Target: restriction endonuclease from Bacillota (the sequence may be one domain of it): MFIPLKDTVLEMSPIDFEKYALQVLKSKIKGLENVKFIHNKIIEAYDGNYQLDGYIEFEVMGVLYKTIVECKHYKYPISREIIQKVYDNLRAVGAHKGIVVSTSNFQSGAITYAKNHGIALIQLTESGENYKMRGRYNVILNRSYTPYNGGLPYIGVMVGSGLNDIGVTCSYLSPYSDKLKEFLIDIE
Starting binder, a minibinder of 64 residues: RKLKEGDKIKVTLANGRELKVEIIEISEDGKYVEVKVLGPKSPPTSKEYEQIMFLVDIVYKAFQ

The two are predicted to dock like this:
């Protein structure tokens, strides 16, 4: 696993963040056949070239699945408009799914749009150790807001719209949850 | 749109445990959110509560 020189996900360069995000995704995706992870993929489409921060290919029962990855190393919340641009790229290159990996929070409009367009939203932030050093932020419930993540330097959270009476889903990326894999193989 | 009393969040903790969380009260200044964990067979541990609070904060920020 690539570990940032600055001890923090938030302080690494955008290029280093892209590489790091792919390493995190690779570590959370298991049980897929013929999996390829490519950083900085260029795809030629009928209307021009598209440069993607990341690209994932895998096979299920002989069918090839394509997922694009876009990384946002931003200080501002991720808006619906940003996700709309990712969807445009997804359609142009003929991919099945998209993943947006961000250092910042997603706005509610982004969460709604992503759900309806085959895009997973993942926030990567500091783990408890690093966040405690920066834990001068106020937290909801007036408690530590940087839980320990098993010695990993990050906490990854996948955010999405809920179903029925659930408005939002919010899931730790962990080896004990298949939420990301389930998303990748869901063709509908 | 803002998070409000009665809203429900489905969370998945680091150990894979899935829980429903209901917003009971949001303080006037937004610094504190009171939540209720709905119907778990066993109560969340201390560390599980830390993760719940962290995930609720993620959701709260999305709906500011």
């Amino acid at each position: 696993m690539f570990i940032p020189l600055k001890d923090t996900v938030l302080e690494m360069s955008p290029i280093d963040f892209e590489k790091y995000a792919l390493q995190v995704l690779k570590s959370k995706i298991k049980g897929l056949e013929n999996v390829k992870f490519i950083h900085n993929k260029i795809i030629e489409a009928y209307d021009g070239n598209y440069q993607l921060d990341g690209y994932i290919e895998f096979e299920v029962m002989g069918v090839l699945y394509k997922t694009i990855v876009e990384c946002k190393h931003y200080k501002y919340p991720i808006s619906r408009e940003i996700i709309q641009k990712v969807y445009d790229n997804l359609r142009a290159v003929g991919a099945h799914k998209g993943i947006v990996v961000s250092t910042s929070n997603f706005q509610s409009g982004a969460i709604t749009y992503a759900k309806n367009h085959g895009i997973a939203l993942i926030q990567l932030t500091e783990s408890g150790e690093n966040y405690k050093m920066r834990g001068r932020y106020n937290v909801i419930l007036n408690r530590s807001y940087t839980p320990y993540n098993g010695g990993l330097p990050y906490i990854g959270v996948m955010v999405g719209s809920g179903l029925n009476d659930i408005g939002v889903t919010c899931s730790y990326l962990s080896p004990y949850s298949d939420k990301l894999k389930e998303f990748l193989i869901d063709i509908e | 749109r803002k998070l409000k009393e009665g809203d429900k969040i489905k969370v998945t903790l680091a150990n894979g445990r899935e829980l429903k969380v209901e917003i009971i009260e949001i303080s006037e200044d937004g610094k504190y959110v009171e939540v209720k964990v709905l119907g778990p067979k066993s109560p969340p541990t201390s560390k599980e509560y830390e993760q719940i609070m962290f995930l609720v904060d993620i959701v709260y920020k999305a709906f500011q």

Structures and effects alike were computed, the effects from scores of the modelled interface; none of this was measured in an experiment.

## Step 1: glycine 16 to tyrosine

The first reference was the starting binder. Its Gly16, on the second strand, made only slight contact with the target's Tyr176, a loop residue. The mutation replaced a residue with no side chain by a large aromatic one.

The predicted effect of glycine 16 to tyrosine on binding was detrimental, by a plain margin, and the reference stayed as it was. The model found no dependable placement for the variant, so no new contacts can be described. Tyrosine's much greater size may have been hard to fit here.

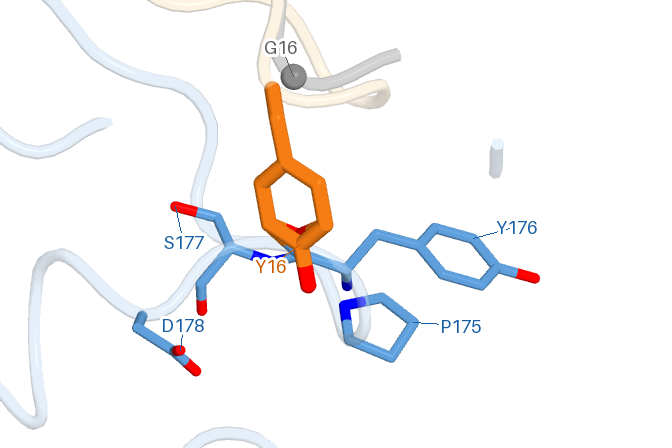
Close-up of glycine 16 to tyrosine, with the old side chain in gray, the new one in orange and the target's Tyr176 and its neighbors Pro175, Ser177 and Asp178 in blue. The close-ups each come from a single predicted structure, whose polar contacts are dashed; the text follows the consensus of the predictions, so the two can differ.

## Step 2: valine 11 to tyrosine

Val11 sits on the binder's first strand. In the reference it touched the target's Cys170 only lightly. The mutation put a bulky aromatic ring with a hydroxyl group where there had been a small, greasy side chain.

Here's what valine 11 to tyrosine was predicted to do to this binder: it lowered affinity, and by a large amount. The mutation was dropped. The modelled complex was too uncertain to read contacts from. Size is again a possible reason, since tyrosine is much larger than valine.

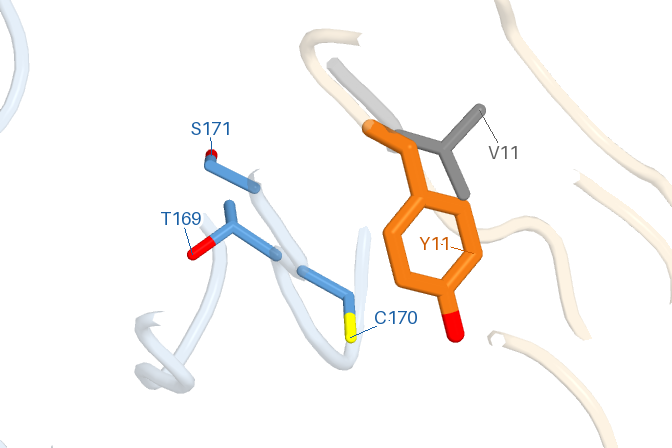
Close-up of valine 11 to tyrosine, the variant laid onto the earlier design's pose, with the target's Thr169, Cys170 and Ser171.

## Step 3: lysine 10 to asparagine, with alanine 14 to serine

Two mutations were made together. Lys10, on the first strand, formed backbone hydrogen bonds with the target's Val168 and Cys170, while its positive charge lay close to that of the target's Lys179. Ala14, in the loop that follows, rested against the target's Tyr172, and its backbone hydrogen-bonded to Ser174.

With both changes made, binding to the target was predicted to be comparable, and the reference was kept. Asn10 held both backbone hydrogen bonds and no longer placed a like charge near Lys179. Ser14 kept the contacts of Ala14. The main contacts survived, which fits the unchanged result, and easing the charge clash brought no visible gain.

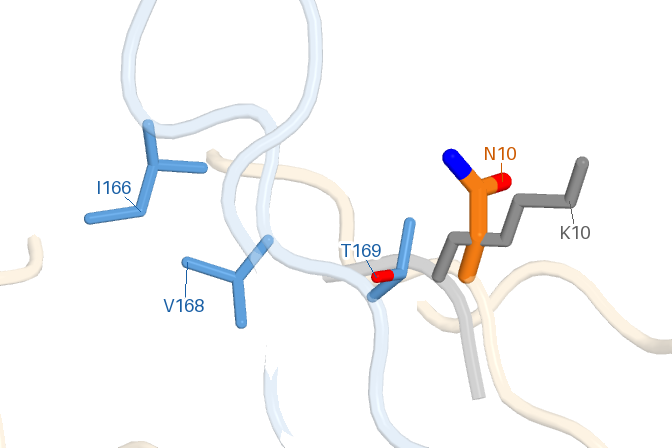
Close-up of lysine 10 to asparagine, with the target's Ile166, Val168 and Thr169.

## Step 4: leucine 13 to tyrosine, with aspartate 57 to phenylalanine

Leu13, near the end of the first strand, lightly touched the target's Tyr172 and Ser174. Asp57, on the helix, had no steady contact with the target. Both were exchanged for large aromatic residues.

Modeling suggested that, upon this double mutation, the binder lost a great deal of affinity for the target. The reference did not change. No trustworthy arrangement of the complex emerged, so the old contacts alone cannot explain the loss. Added bulk at either position could be responsible, and this step does not separate the two.

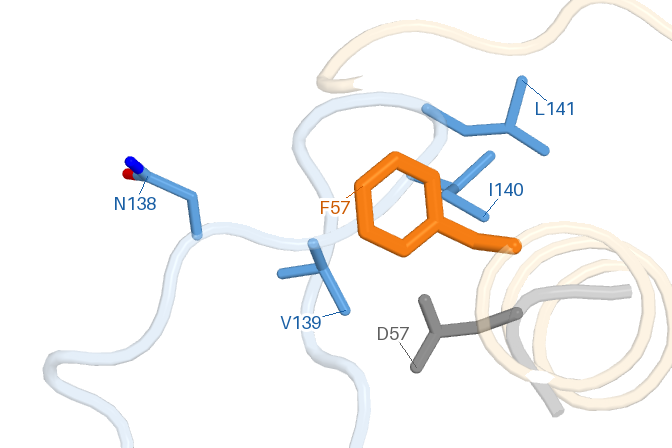
Close-up of aspartate 57 to phenylalanine, the variant laid onto the earlier design's pose, with the target's Asn138, Val139, Ile140 and Leu141.

## Step 5: glutamate 34 to aspartate, with glutamate 50 to arginine

Glu34, on the third strand, and Glu50, on the helix, both lacked steady contacts with the target. The first mutation shortened an acidic side chain; the second turned a negative charge into a positive one.

The prediction was that, with both introduced into the binder, binding to the target would improve greatly. This double mutant became the new reference. The binder shifted on the target. Asp34 came into light contact with the target's Gly135 and Arg136, and Arg50 lay against Val139. Nearby, Tyr32 left Asn142 for Arg134, and Val33 settled against Met133. An acid near Arg136 is a sensible charge match, but the credit cannot be divided between the two mutations.

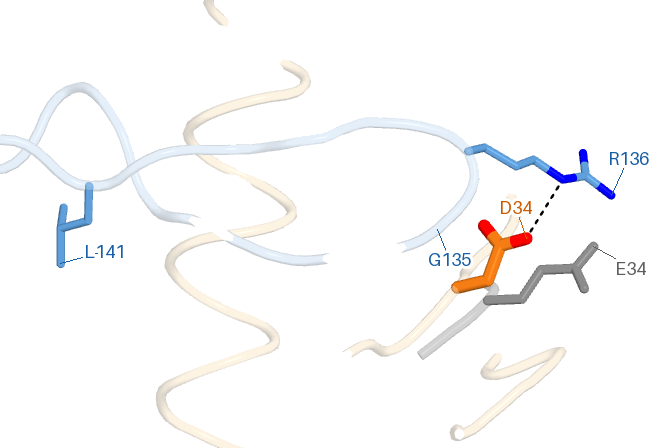
Close-up of glutamate 34 to aspartate, with the target's Gly135, Arg136 and Leu141.

## Step 6: phenylalanine 54 to histidine

Phe54 is on the helix, and in the new reference its ring lay against the target's Thr125, Ile155 and Tyr172. Histidine is also aromatic, but smaller and polar.

Judged against the running best, the phenylalanine 54 to histidine variant's predicted hold on the target was plainly firmer, and the mutation was carried forward. His54 hydrogen-bonded to Thr125 and Tyr172 while still resting against both; its contact with Ile155 was gone. The pose moved again, and Ala14 lost its contact with Tyr172, as did Tyr32 with Arg134 and Val33 with Met133. The likely reason for the gain is that histidine can hydrogen-bond to these two polar residues, which phenylalanine's side chain cannot.

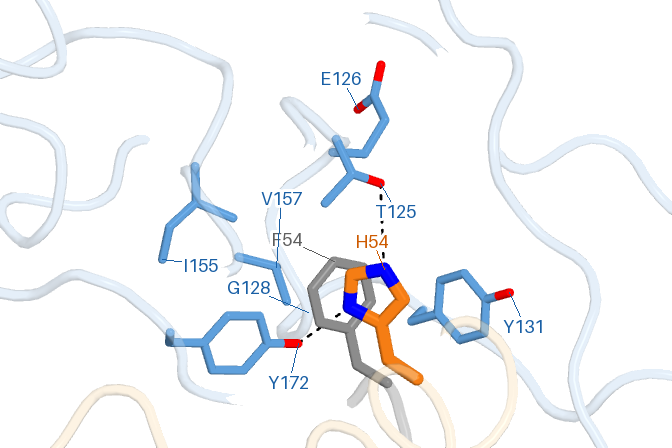
Close-up of phenylalanine 54 to histidine, with the target's Thr125, Glu126, Gly128, Tyr131, Ile155, Val157 and Tyr172.

## Step 7: histidine 54 to methionine

The same position was changed again, this time from the histidine that hydrogen-bonded to the target's Thr125 and Tyr172. Methionine is flexible, largely greasy and not aromatic.

The predicted effect of histidine 54 to methionine on binding was strongly detrimental, so His54 was retained. Met54 touched Tyr131, Ile155 and Tyr172, but made neither hydrogen bond. Ala14 regained Tyr172 and Asp57 reached Tyr131, while Leu55 lost its contact with Tyr172. The new greasy contacts apparently did not make up for the lost polar ones.

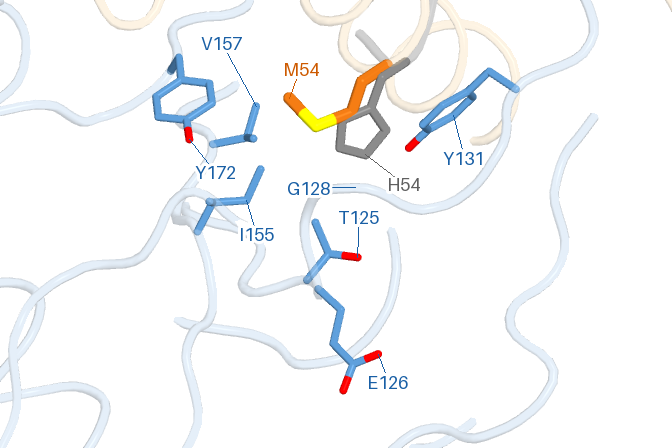
Close-up of histidine 54 to methionine, with the target's Thr125, Glu126, Gly128, Tyr131, Ile155, Val157 and Tyr172.

## Step 8: leucine 55 to phenylalanine, with alanine 62 to serine

Leu55, on the helix, was in contact with the target's Val157, Cys170 and Tyr172. Ala62, near the helix's end, shared a backbone hydrogen bond with Ser108 on a target helix.

Here's what the pair was predicted to do to this binder: it kept affinity about the same, and neither mutation was adopted. Phe55 held the contacts of Leu55 and added Ser171. Ser62 kept the backbone bond to Ser108, and its side chain hydrogen-bonded to the backbone of Phe106. Meanwhile Ile58 and Val59 both lost Cys170. Those gains and losses may have canceled out.

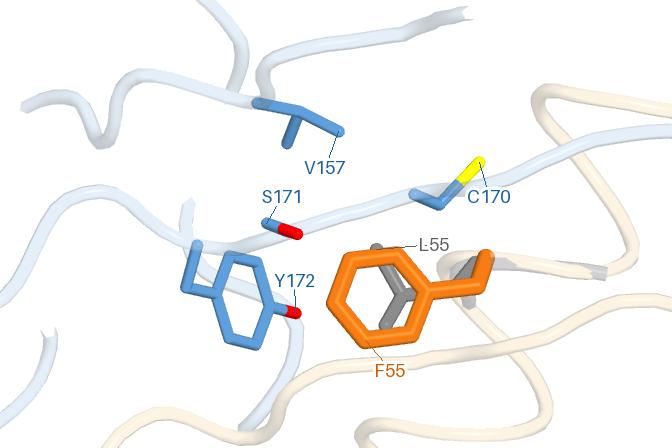
Close-up of leucine 55 to phenylalanine, with the target's Val157, Cys170, Ser171 and Tyr172.

## Step 9: valine 11 to arginine, with lysine 31 to arginine

Val11 still made only light contact with the target's Cys170, and Lys31, in a loop, had no steady contact. The first mutation brought in a long, charged side chain; the second kept the positive charge.

With both made, binding to the target was predicted to be much poorer, and the reference stood. The model gave no reliable pose. Arginine at 11 is the likelier culprit, because it changes size and polarity far more than lysine to arginine does, and tyrosine at 11 had also been costly. The pair was not split, so this remains an inference.

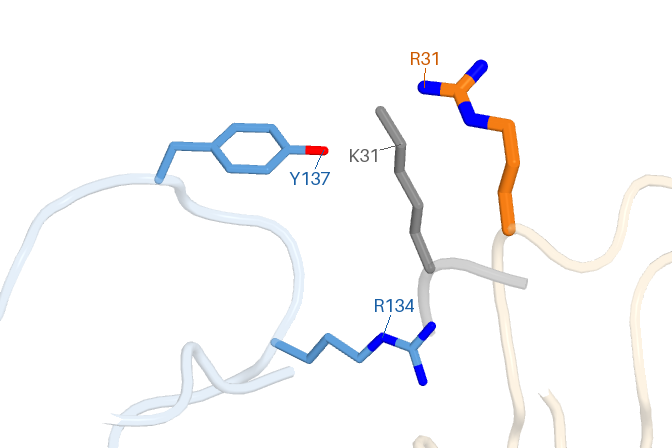
Close-up of lysine 31 to arginine, the variant laid onto the earlier design's pose, with the target's Arg134 and Tyr137.

## Step 10: lysine 61 to isoleucine

Lys61, toward the end of the helix, lightly touched the target's Asn105. The mutation replaced a charged side chain with a greasy one.

Modeling suggested that, upon lysine 61 to isoleucine, the binder lost much of its affinity for the target. Lys61 was kept. The variant could not be placed with any confidence, and losing one light contact does not account for so large a drop. A greasy side chain may simply suit this spot poorly.

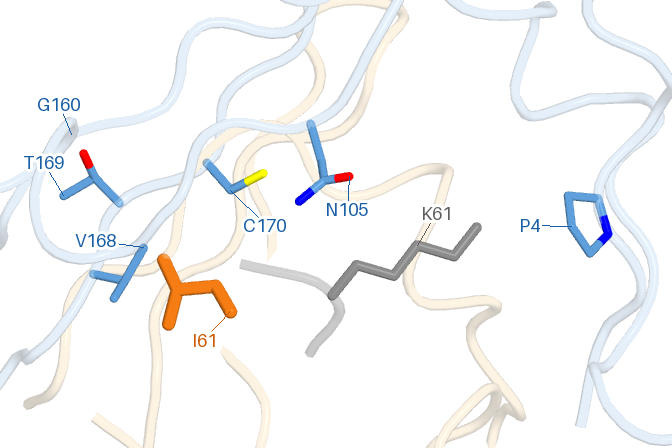
Close-up of lysine 61 to isoleucine, the variant laid onto the earlier design's pose, with target residues including Asn105, Gly160, Val168 and Cys170.

## Step 11: lysine 20 to phenylalanine

Lys20, on the second strand, formed a salt bridge with the target's Asp165 and lay against Ile166, both in a loop. Phenylalanine could offer greasy contact but no charge.

The prediction was that, with this mutation introduced, binding to the target would weaken plainly, so the reference was unchanged. Phe20 still rested on Ile166, but the salt bridge was gone. Losing the charge pair is the likely reason.

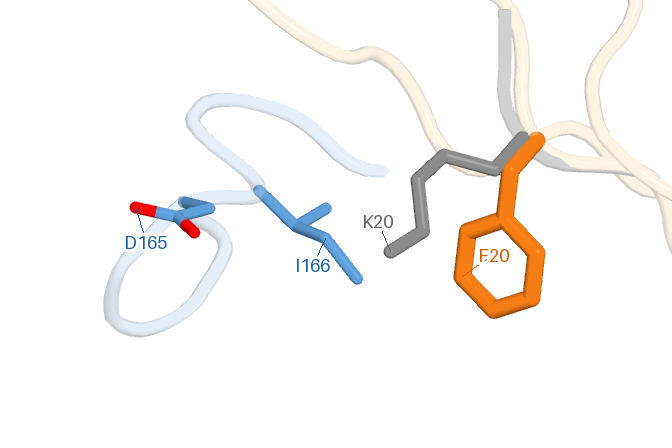
Close-up of lysine 20 to phenylalanine, with the target's Asp165 and Ile166.

## Step 12: aspartate 57 to leucine

Asp57, on the helix, had no steady contact with the target in the reference. This mutation changed it alone, from acidic to greasy.

Judged against the running best, the aspartate 57 to leucine variant's predicted hold was neither firmer nor looser, and Asp57 stayed. Leu57 had no steady contact either, which fits the flat result. The position seems to tolerate leucine, though that does not clear the larger phenylalanine of Step 4.

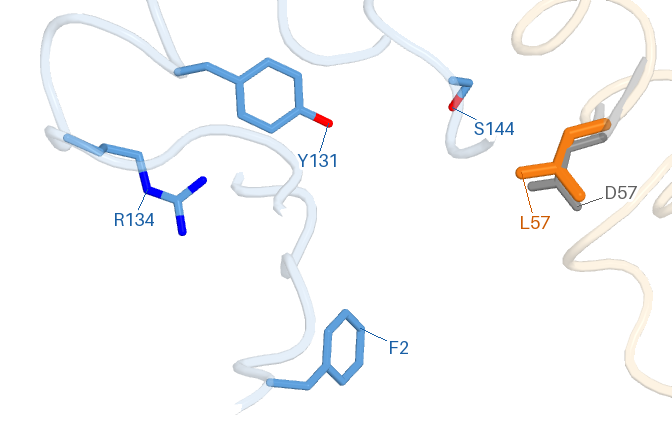
Close-up of aspartate 57 to leucine, with the target's Phe2, Tyr131, Arg134 and Ser144.

## Step 13: isoleucine 9 to threonine

Ile9, on the first strand, lightly touched the target's Ile166 and Val168. Threonine is smaller and carries a hydroxyl group.

The predicted effect of isoleucine 9 to threonine on binding was detrimental, by a plain margin, and the mutation was not kept. Thr9 lay against Ile166, and its side chain hydrogen-bonded to the backbone of Val168. But the pose shifted: Lys10 lost its backbone bond to Val168 and Lys20 its salt bridge with Asp165, while Tyr49 gained contact with Tyr137. One new hydrogen bond probably did not repay the two polar contacts lost.

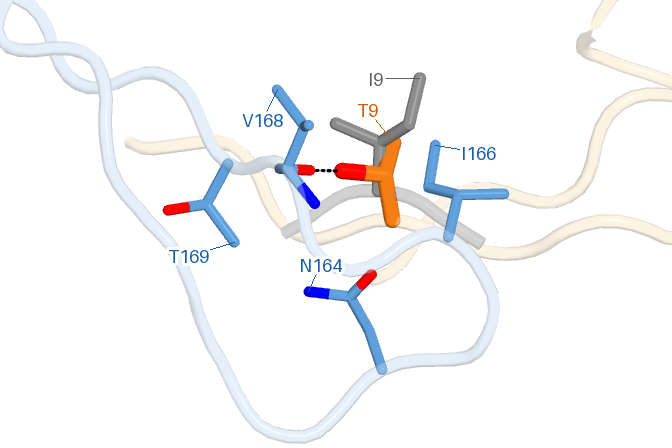
Close-up of isoleucine 9 to threonine, with the target's Asn164, Ile166, Val168 and Thr169.

## Step 14: phenylalanine 63 to glutamine

Phe63, next to last in the chain, rested on the target's Ser108 and Val168. The mutation exchanged its aromatic ring for a polar amide.

Here's what phenylalanine 63 to glutamine was predicted to do to this binder: it kept affinity about the same, and the reference was left alone. Gln63 made only faint contact with the same two residues. The ring's contacts therefore seem to add little.

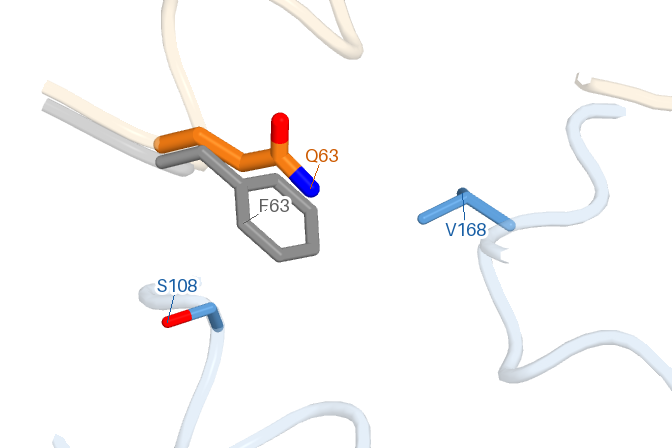
Close-up of phenylalanine 63 to glutamine, with the target's Ser108 and Val168.

## Step 15: threonine 12 to histidine, with alanine 62 to arginine

Thr12, on the first strand, shared backbone hydrogen bonds with the target's Cys170 and Tyr172, formed another hydrogen bond to Ser171, and lay against Ser171 and Lys179. Ala62 had its backbone bond with Ser108.

With both mutations made, binding to the target was predicted to be far poorer, and neither was taken up. No dependable pose came out of the model. Both new side chains are much larger than the old ones, so crowding at either position could be the cause.

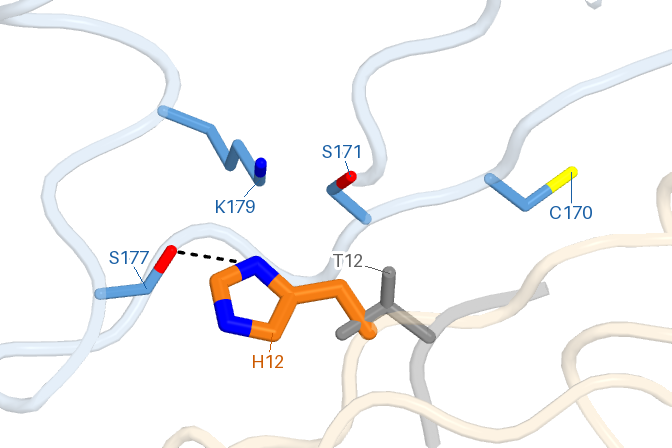
Close-up of threonine 12 to histidine, with the target's Cys170, Ser171, Ser177 and Lys179.

## Step 16: alanine 14 to isoleucine, with lysine 61 to serine

In the reference, Ala14 had a backbone hydrogen bond to the target's Ser174, and Lys61 lightly touched Asn105. One mutation added greasy bulk, and the other removed a charge.

Modeling suggested that, upon this double mutation, the binder roughly retained its affinity for the target. The reference remained in place. Ile14 kept the bond to Ser174 and reached Tyr148, Ile155 and Tyr172, while Ser61 rested on Asn105. The contacts do not show why the extra greasy surface brought no gain.

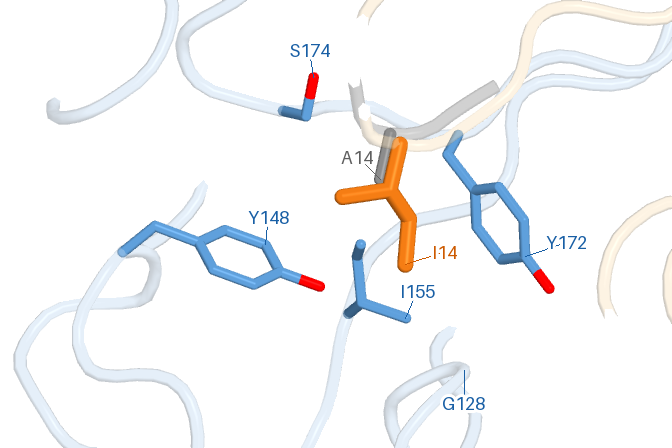
Close-up of alanine 14 to isoleucine, with the target's Gly128, Tyr148, Ile155, Tyr172 and Ser174.

## Step 17: alanine 62 to leucine, with phenylalanine 63 to leucine

Ala62 again brought its backbone bond with the target's Ser108, and Phe63 its contacts with Ser108 and Val168. Both became leucine.

The prediction was that, with the pair introduced, binding to the target would weaken greatly, and the reference was not replaced. Leu62 reached Phe106, Ile111 and Val159, but the backbone bond to Ser108 was lost. Leu63 touched only Val168, and Lys20 lost its salt bridge with Asp165. Greasy contact probably did not repay the lost polar contacts. Phe63 had tolerated glutamine, which points toward position 62 without proving it.

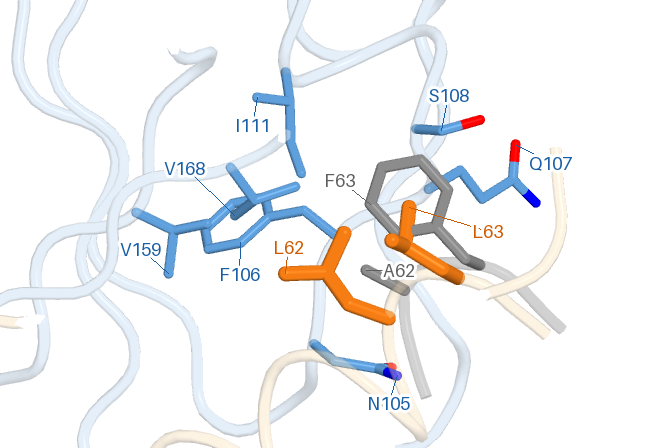
Close-up of alanine 62 to leucine and phenylalanine 63 to leucine, with target residues including Phe106, Ser108, Ile111, Val159 and Val168.

The overall best was the reference set at Step 6, which carries glutamate 34 to aspartate, glutamate 50 to arginine and phenylalanine 54 to histidine. It was predicted to bind far better than the starting binder.

Final binder: RKLKEGDKIKVTLANGRELKVEIIEISEDGKYVDVKVLGPKSPPTSKEYRQIMHLVDIVYKAFQ

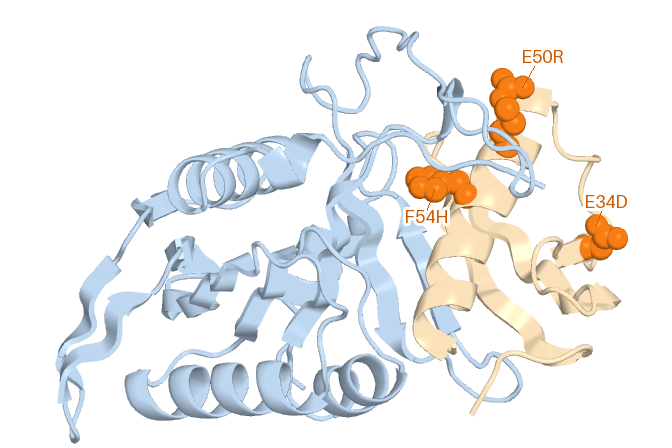
The whole final complex, with the target in pale blue, the binder in pale orange, and the side chains that differ from the start as orange spheres.

## What this target wants from a binder

The predictions favor a first strand that pairs with the target's backbone from Gly167 to Tyr172 through Lys8, Lys10 and Thr12. Small or greasy side chains looked best at 9 and 11: threonine at 9 was worse, and both variants with a large residue at 11 did badly. Position 10 seemed to accept asparagine, and 14 serine or isoleucine, though each was tested only in a pair.

On the second strand, a positive charge at 20 suits Asp165. Glu18 forms a salt bridge with Lys179 but was never varied.

On the helix, position 54 favors an aromatic side chain that can also hydrogen-bond to Thr125 and Tyr172; histidine surpassed phenylalanine, and methionine fell far short of histidine. Leu55, Ile58 and Val59 supply greasy contact around Val157, Val168 and Cys170, with phenylalanine apparently tolerated at 55. Position 62 seems to want a small residue that keeps the backbone bond to Ser108. Positions 57 and 63 were more forgiving, accepting leucine and glutamine respectively. Aspartate at 34 and arginine at 50 helped as a pair, and their separate shares are unknown.

The predictions advise against large residues at 11 and 16, isoleucine at 61, and any greasy gain that costs a salt bridge or a backbone hydrogen bond.